The target is the bacterial Lon protease 1.

Target sequence: MRLALEVRRRVKEQQKRIGAAEFRNTHFSYTIGTEGVEKFVSTPELQSQSGIGDEPLECGQIWTLSPGGQEEHPGLFRLEVTEGPGSGVRVLNNPVPAPFKESIRCAEQNLYARATQLVGDRDPREHEFSVQIRGFDAAKSGAKTGVASLIALSSALLRKSVRGGLVVVGEVTLGGTIEPVHNAVSLAELAIEKGAKSLLLPVACRKQLFDLSDDMATKLDIEFYQDARDALLKALVD

Starting minibinder sequence: MGDGIPTPAEIREGLRKLARAAIAARAAGDIESDNIAFLADLYLRRYDRTGDLKSLRVARVQAERLLRRQ

All structures and effects on binding described here are computed, not measured in the laboratory.

## Mutant 1: E13R

The binder is changed by E13R, with no net effect on predicted binding compared with the reference, meaning the best design so far. Position 13 lies in binder helix 1, where neither glutamate nor arginine keeps a steady contact with the target. The modelled pose shifts, but the charge reversal has no lasting partner to act on, which may be why it matters so little. The starting design remains the reference.

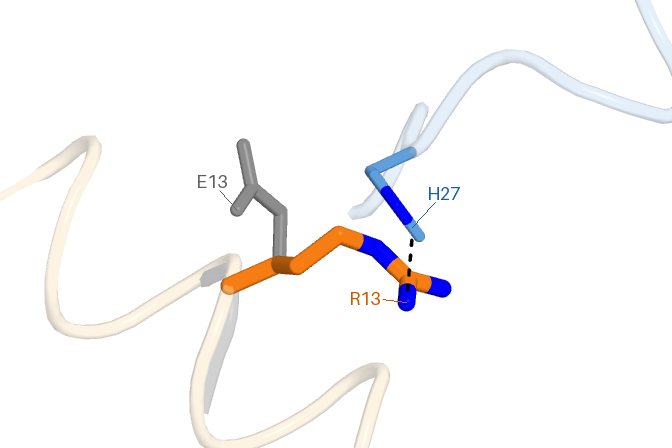
E13R near target H27, with the old binder laid onto the new pose; the old side chain is gray, the new one orange and the target blue. Dashes in these pictures mark polar contacts in a single prediction; the discussion ignores those that don't recur across predictions.

## Mutant 2: F38D

Under F38D, predicted affinity drops sharply. F38, in binder helix 2, rests against target R206, K207, F210 and F224, a surface of aromatic rings and long basic side chains. With aspartate, the binder cannot be placed reliably. A negative charge might seem to suit the basic residues, but it probably cannot make up for losing a large nonpolar ring. The mutation is dropped.

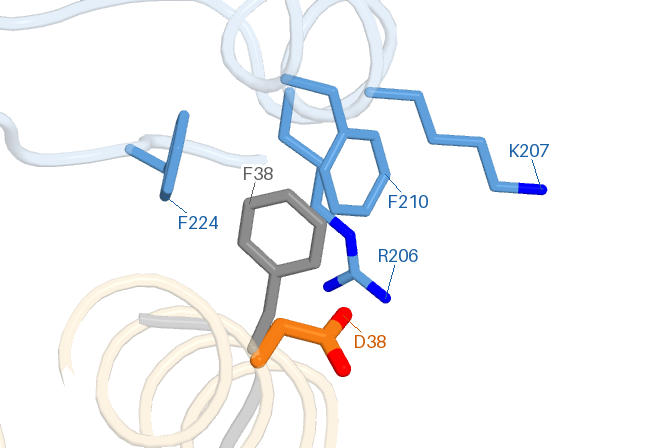
F38D laid onto the earlier design's pose, with target R206, K207, F210 and F224.

## Mutant 3: R46H

R46H is predicted to bind more loosely than the reference. From binder helix 2, R46 hydrogen-bonds to the backbone of target L209 and L212, forms a salt bridge with D214 and lies against A217. The histidine mutant has no dependable pose. Histidine is shorter and mostly uncharged, so the result suggests that this design relies on the reach or charge of arginine. R46 stays.

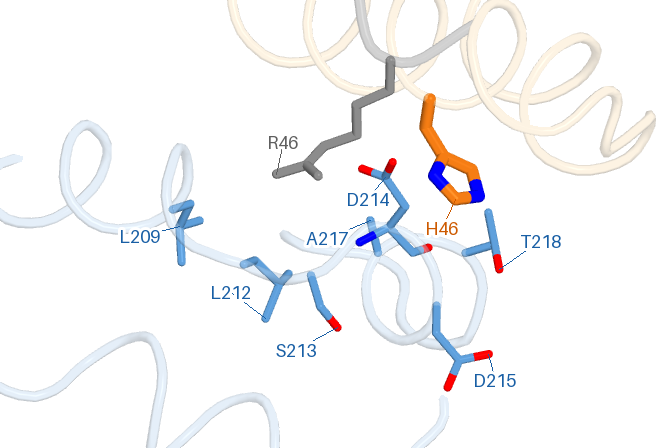
R46H with target L209, L212, S213, D214, D215, A217 and T218.

## Mutant 4: F38R

There is reason to expect that F38R makes binding much weaker. It removes the binder ring that meets target R206, K207, F210 and F224, and the resulting pose is too uncertain to read. Arginine is long, but would bring positive charge close to target R206 and K207. Since both charges fare badly here, loss of aromatic packing is the likely common cause. F38 is retained.

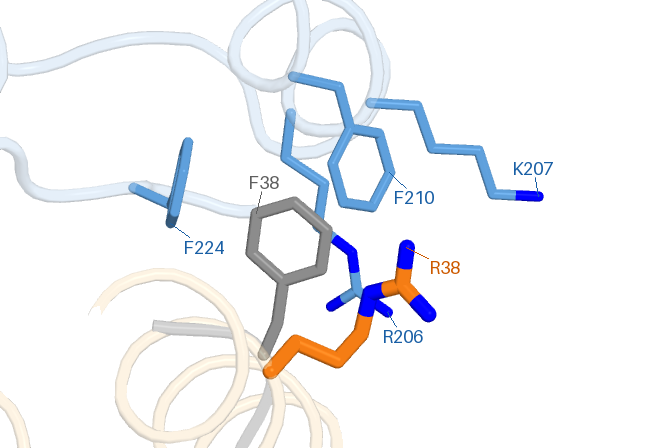
F38R laid onto the earlier design's pose, with target R206, K207, F210 and F224.

## Mutant 5: V58K

For V58K, predicted affinity is essentially unaltered. V58, in binder helix 3, has no consistent target contact. Lysine reaches the target, hydrogen-bonding to the backbone of T218 and L220, leaning on T218 and forming a salt bridge with D221. Meanwhile, binder F38 loses target K207, and binder Y43 loses its packing and backbone hydrogen bond at target A217. Gains and losses may cancel, and the reference is unchanged.

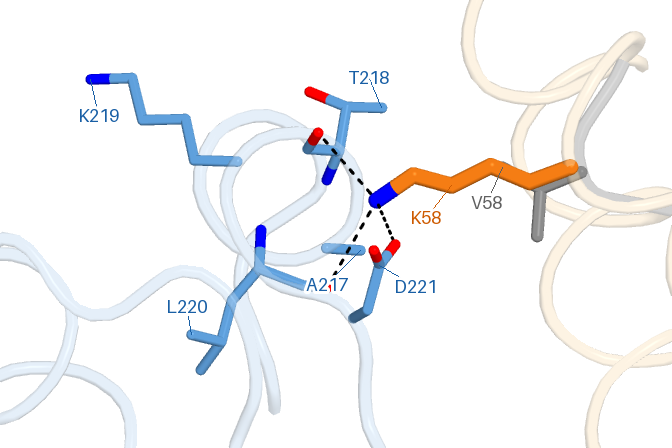
V58K with target A217, T218, K219, L220 and D221.

## Mutant 6: D34E

As a variant of the reference, D34E is a weaker predicted binder. D34, in binder helix 2, forms a salt bridge with target R206. Glutamate keeps the charge and adds only a methylene group, yet no trustworthy pose emerges. The pairing may need the shorter side chain, though there are no reliable new contacts to confirm this. D34 stays.

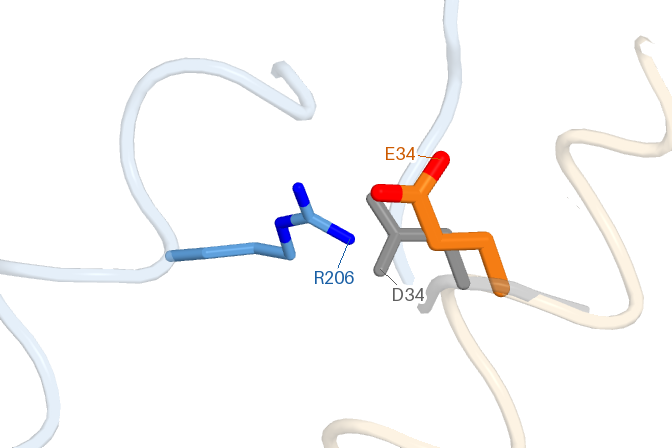
D34E with target R206.

## Mutant 7: S55L

The binder is changed by S55L, and predicted binding is enhanced. S55, in binder helix 3, only grazes target T218, whereas leucine settles against both D214 and T218. Binder R46 also gains a hydrogen bond to the backbone of target F210. Against this, binder F38 loses target K207 and F224, and binder Y43 loses its bond to the target A217 backbone. The larger nonpolar side chain probably fills space that serine leaves open. This mutant becomes the reference.

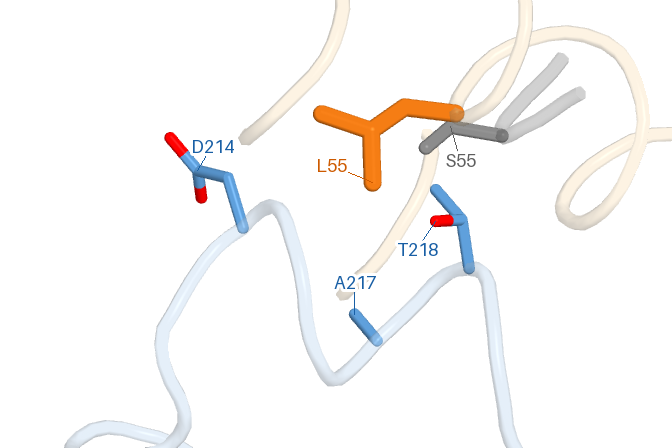
S55L with target D214, A217 and T218.

## Mutant 8: F38D with L55

Under F38D, the computed affinity of the new reference falls steeply. Here the binder's F38 ring touches only target R206 and F210, but replacing it with aspartate again leaves the pose unresolved. Even this reduced packing appears important, and binder L55 does not compensate for its removal. The mutation is not kept.

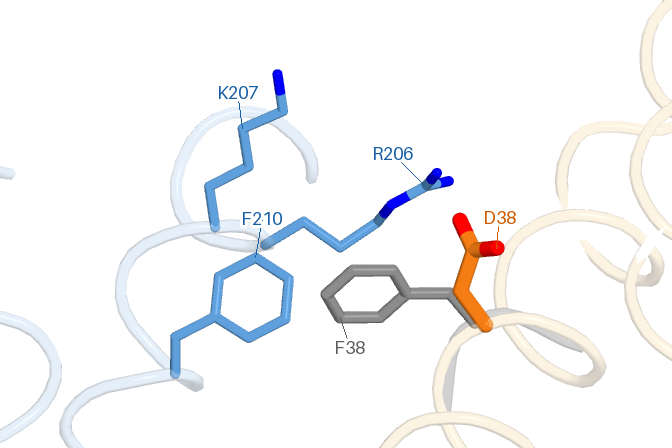
F38D laid onto the earlier design's pose, with target R206, K207 and F210.

## Mutant 9: V58K with L55

V58K is predicted to bind far more tightly than the reference. Where valine has no stable partner, lysine hydrogen-bonds to the backbone of target A217 and L220, rests on T218 and pairs with the charge of D221. Binder F38, L39 and T50 gain packing against target F224, I222 and D214 respectively, while binder L42 loses target F210 and binder Y43 loses target A217.

Only S55L separates this design from mutant 5, so the benefit of lysine depends on the leucine. Lying about a helical turn away, L55 may seat helix 3 so that K58 can engage at less cost to the rest of the interface. The reference now carries S55L and V58K.

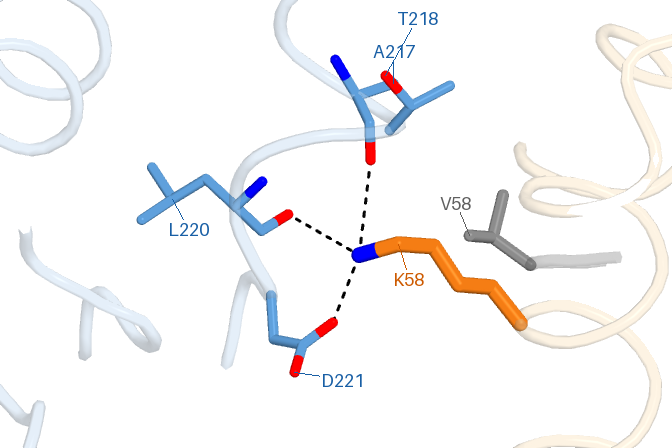
V58K with target A217, T218, L220 and D221.

## Mutant 10: L55Q

L55Q is expected to make binding much weaker. In the current reference, binder L55 covers target A217 and T218. Glutamine keeps T218 and hydrogen-bonds to the target D214 backbone, but gives up A217. Binder L39 loses target I222, and binder R46 loses its bonds to the backbone of target F210 and S213, although binder L42 and R46 pick up packing on target F210 and A217 respectively. A polar amide seems a poor substitute for leucine against the target's methyl groups. L55 stays.

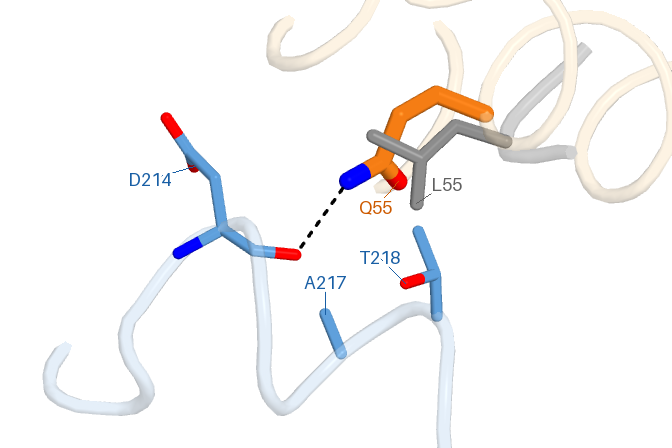
L55Q with target D214, A217 and T218.

## Mutant 11: K58R

For K58R, modelled affinity is compromised. Arginine preserves the salt bridge to target D221 and the backbone bond to A217. It bonds to the backbone of T218 in place of L220, and lies against L220 and D221 instead of T218. Binder Y43 regains target A217, while binder R46 loses its bond to the target S213 backbone. These exchanges do not clearly explain the decline, but positive charge alone is evidently not enough. K58 is retained.

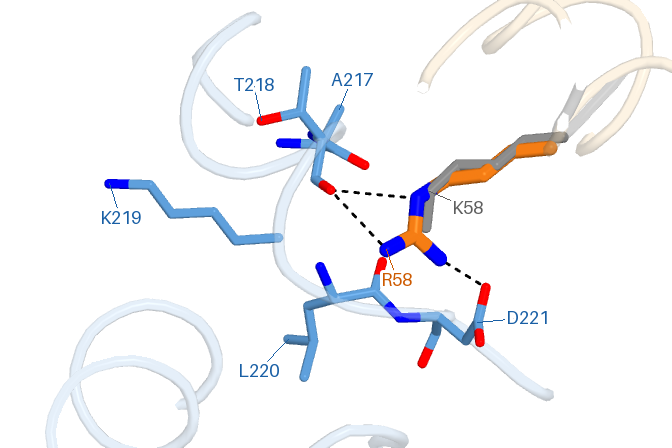
K58R with target A217, T218, K219, L220 and D221.

## Mutant 12: R46H with L55 and K58

As a variant of this reference, R46H is a stronger predicted binder. Binder R46 hydrogen-bonds to the backbone of target L209, F210, L212 and S213, touches L212 and D214, and forms a salt bridge with D214. Histidine simply hydrogen-bonds to D214 and sits against D214 and A217. Binder Y43 gains a bond to the target I222 backbone, and the packing of binder K58 moves from target T218 to D221.

The same mutation is unfavorable in the starting design. With L55 and K58 holding helix 3, a compact residue may let the binder settle better, though their separate roles are untested. R46H joins the reference.

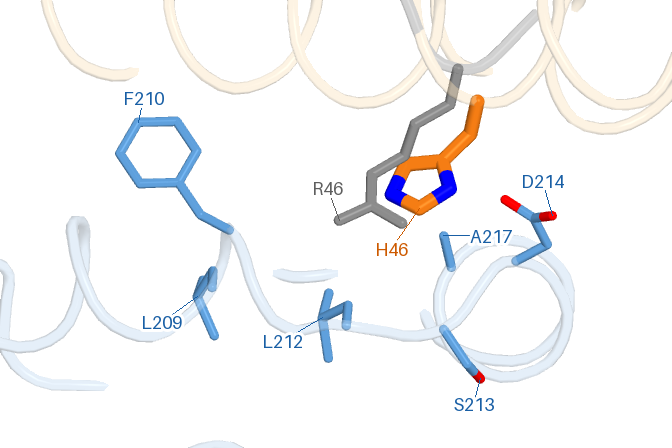
R46H with target L209, F210, L212, S213, D214 and A217.

## Mutant 13: I31M

Changing the binder by I31M has no net effect on computed binding. Isoleucine and methionine at this helix 2 position both lie against target Q226, and no other contacts change. The site seems to accept either a branched or a flexible nonpolar side chain. The reference keeps I31.

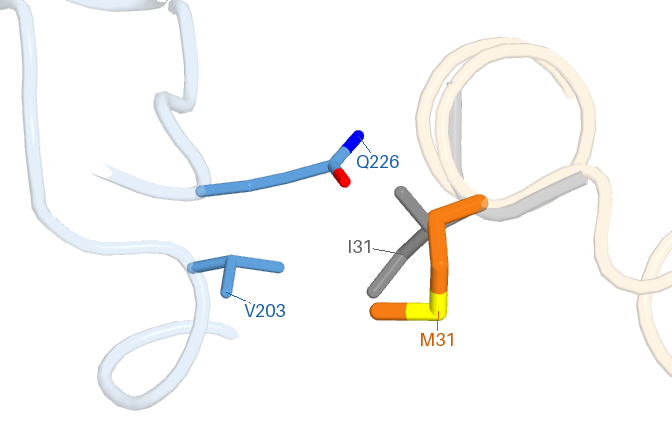
I31M with target V203 and Q226.

## Mutant 14: N35E

Under N35E, predicted affinity moves downward. N35, in binder helix 2, hydrogen-bonds to target R206 and touches F224. Glutamate keeps F224 and adds packing on target V203 and a salt bridge with K234, but loses the R206 bond and approaches the negative charge of D230. Binder F38 also loses target L209. Repulsion and lost contacts plausibly outweigh the new salt bridge. N35 stays.

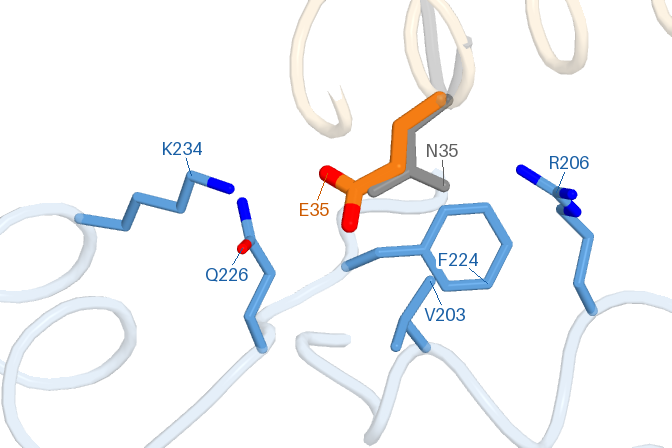
N35E with target V203, R206, F224, Q226 and K234.

## Mutant 15: D52N

D52N is predicted to bind on par with the reference. Position 52 lies in the binder loop between helices 2 and 3, and both side chains only brush target T218. The charge probably contributes little at this edge of the interface. The mutation is not carried forward.

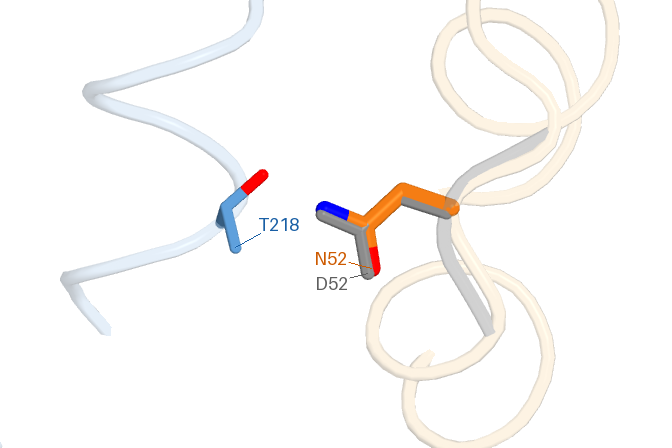
D52N with target T218.

## Mutant 16: L55T

There is reason to expect far weaker binding with L55T. Binder L55 spans target A217 and T218, while threonine reaches only T218. Binder K58 also loses its packing against target D221. Like the original serine, threonine is probably too short and polar to cover this patch and support the nearby lysine. The reference is unchanged.

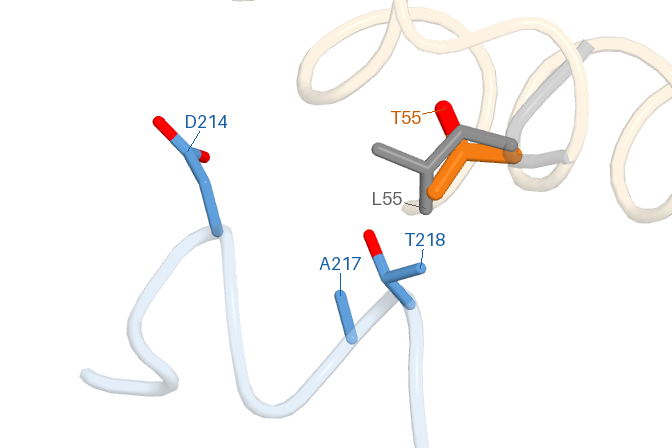
L55T with target D214, A217 and T218.

## Mutant 17: L55I

For L55I, predicted affinity is reduced. Isoleucine holds target A217 but loses T218, and a new contact between binder L42 and target L209 does not make up the difference. Isoleucine matches leucine in size and nonpolar character but branches closer to the backbone, so shape appears to matter too. The penalty is smaller than for threonine, and L55 stays.

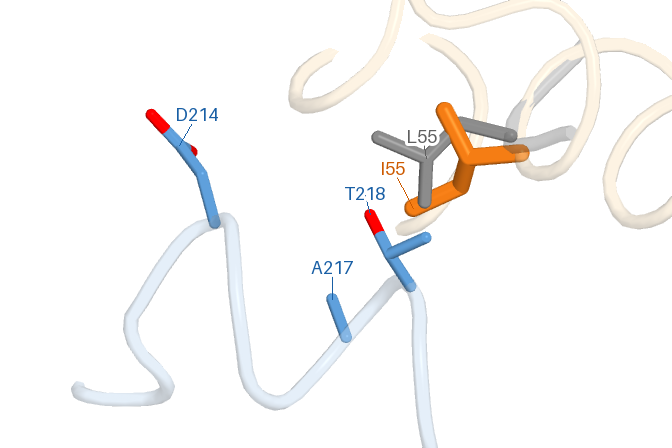
L55I with target D214, A217 and T218.

## Mutant 18: L55Y

Compared with the reference, L55Y is a much weaker binder in the predictions. Tyrosine keeps target A217 and T218 and adds packing and a backbone hydrogen bond at D214. However, binder Y43 loses its bond to the target I222 backbone, and binder K58 loses its bonds to the backbone of target A217 and T218. The bulky ring may gain its own contacts by displacing its neighbors. The mutation is dropped.

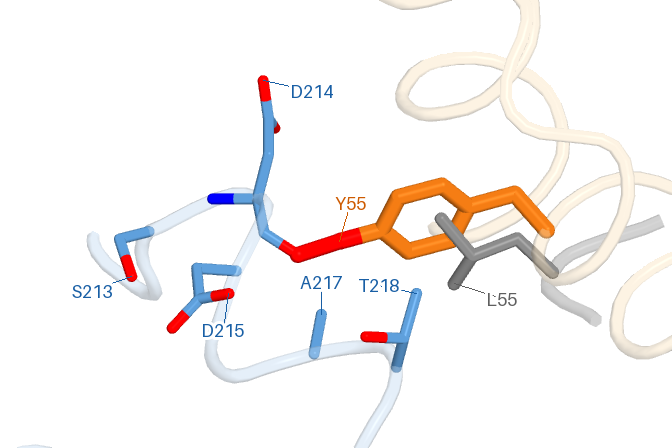
L55Y with target S213, D214, D215, A217 and T218.

## The final design and what the target favors

The best design carries R46H, S55L and V58K, and is predicted to bind far better than the start, with a confidently modelled interface.

Final sequence: MGDGIPTPAEIREGLRKLARAAIAARAAGDIESDNIAFLADLYLRHYDRTGDLKLLRKARVQAERLLRRQ

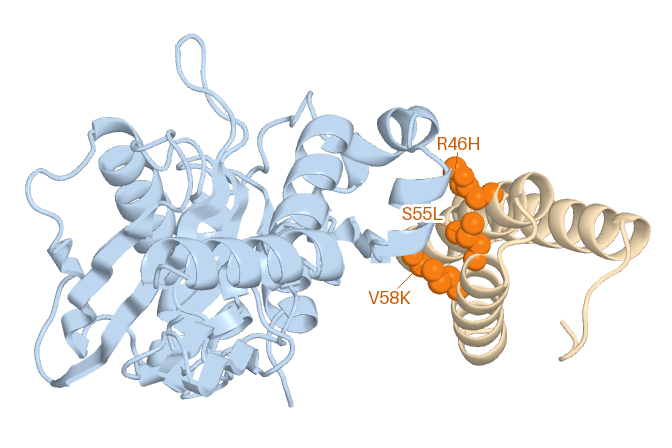
The final complex, with the target pale blue, the binder pale orange and the side chains changed by R46H, S55L and V58K as orange spheres.

The predictions favor an interface carried by binder helices 2 and 3. On helix 2, they favor an aromatic ring at position 38, against target R206, L209, F210 and F224, with binder L39 alongside on target I222 and F224. Short polar residues, binder D34 and N35, engage target R206. On helix 3, they favor leucine at 55 over target A217 and T218, together with lysine at 58 to reach the target backbone and D221. With that pair present, histidine at 46 is preferred beside target D214; without it, arginine does better.

The predictions argue against aspartate or arginine at binder position 38, glutamate at 34 or 35, arginine at 58, and polar, beta-branched or bulky aromatic residues at 55. Binder positions 13, 31 and 52 tolerate the one substitution tried at each. Extra hydrogen bonds or salt bridges do not by themselves raise predicted affinity, and the choices at 46 and 58 are best judged together with the residues around them.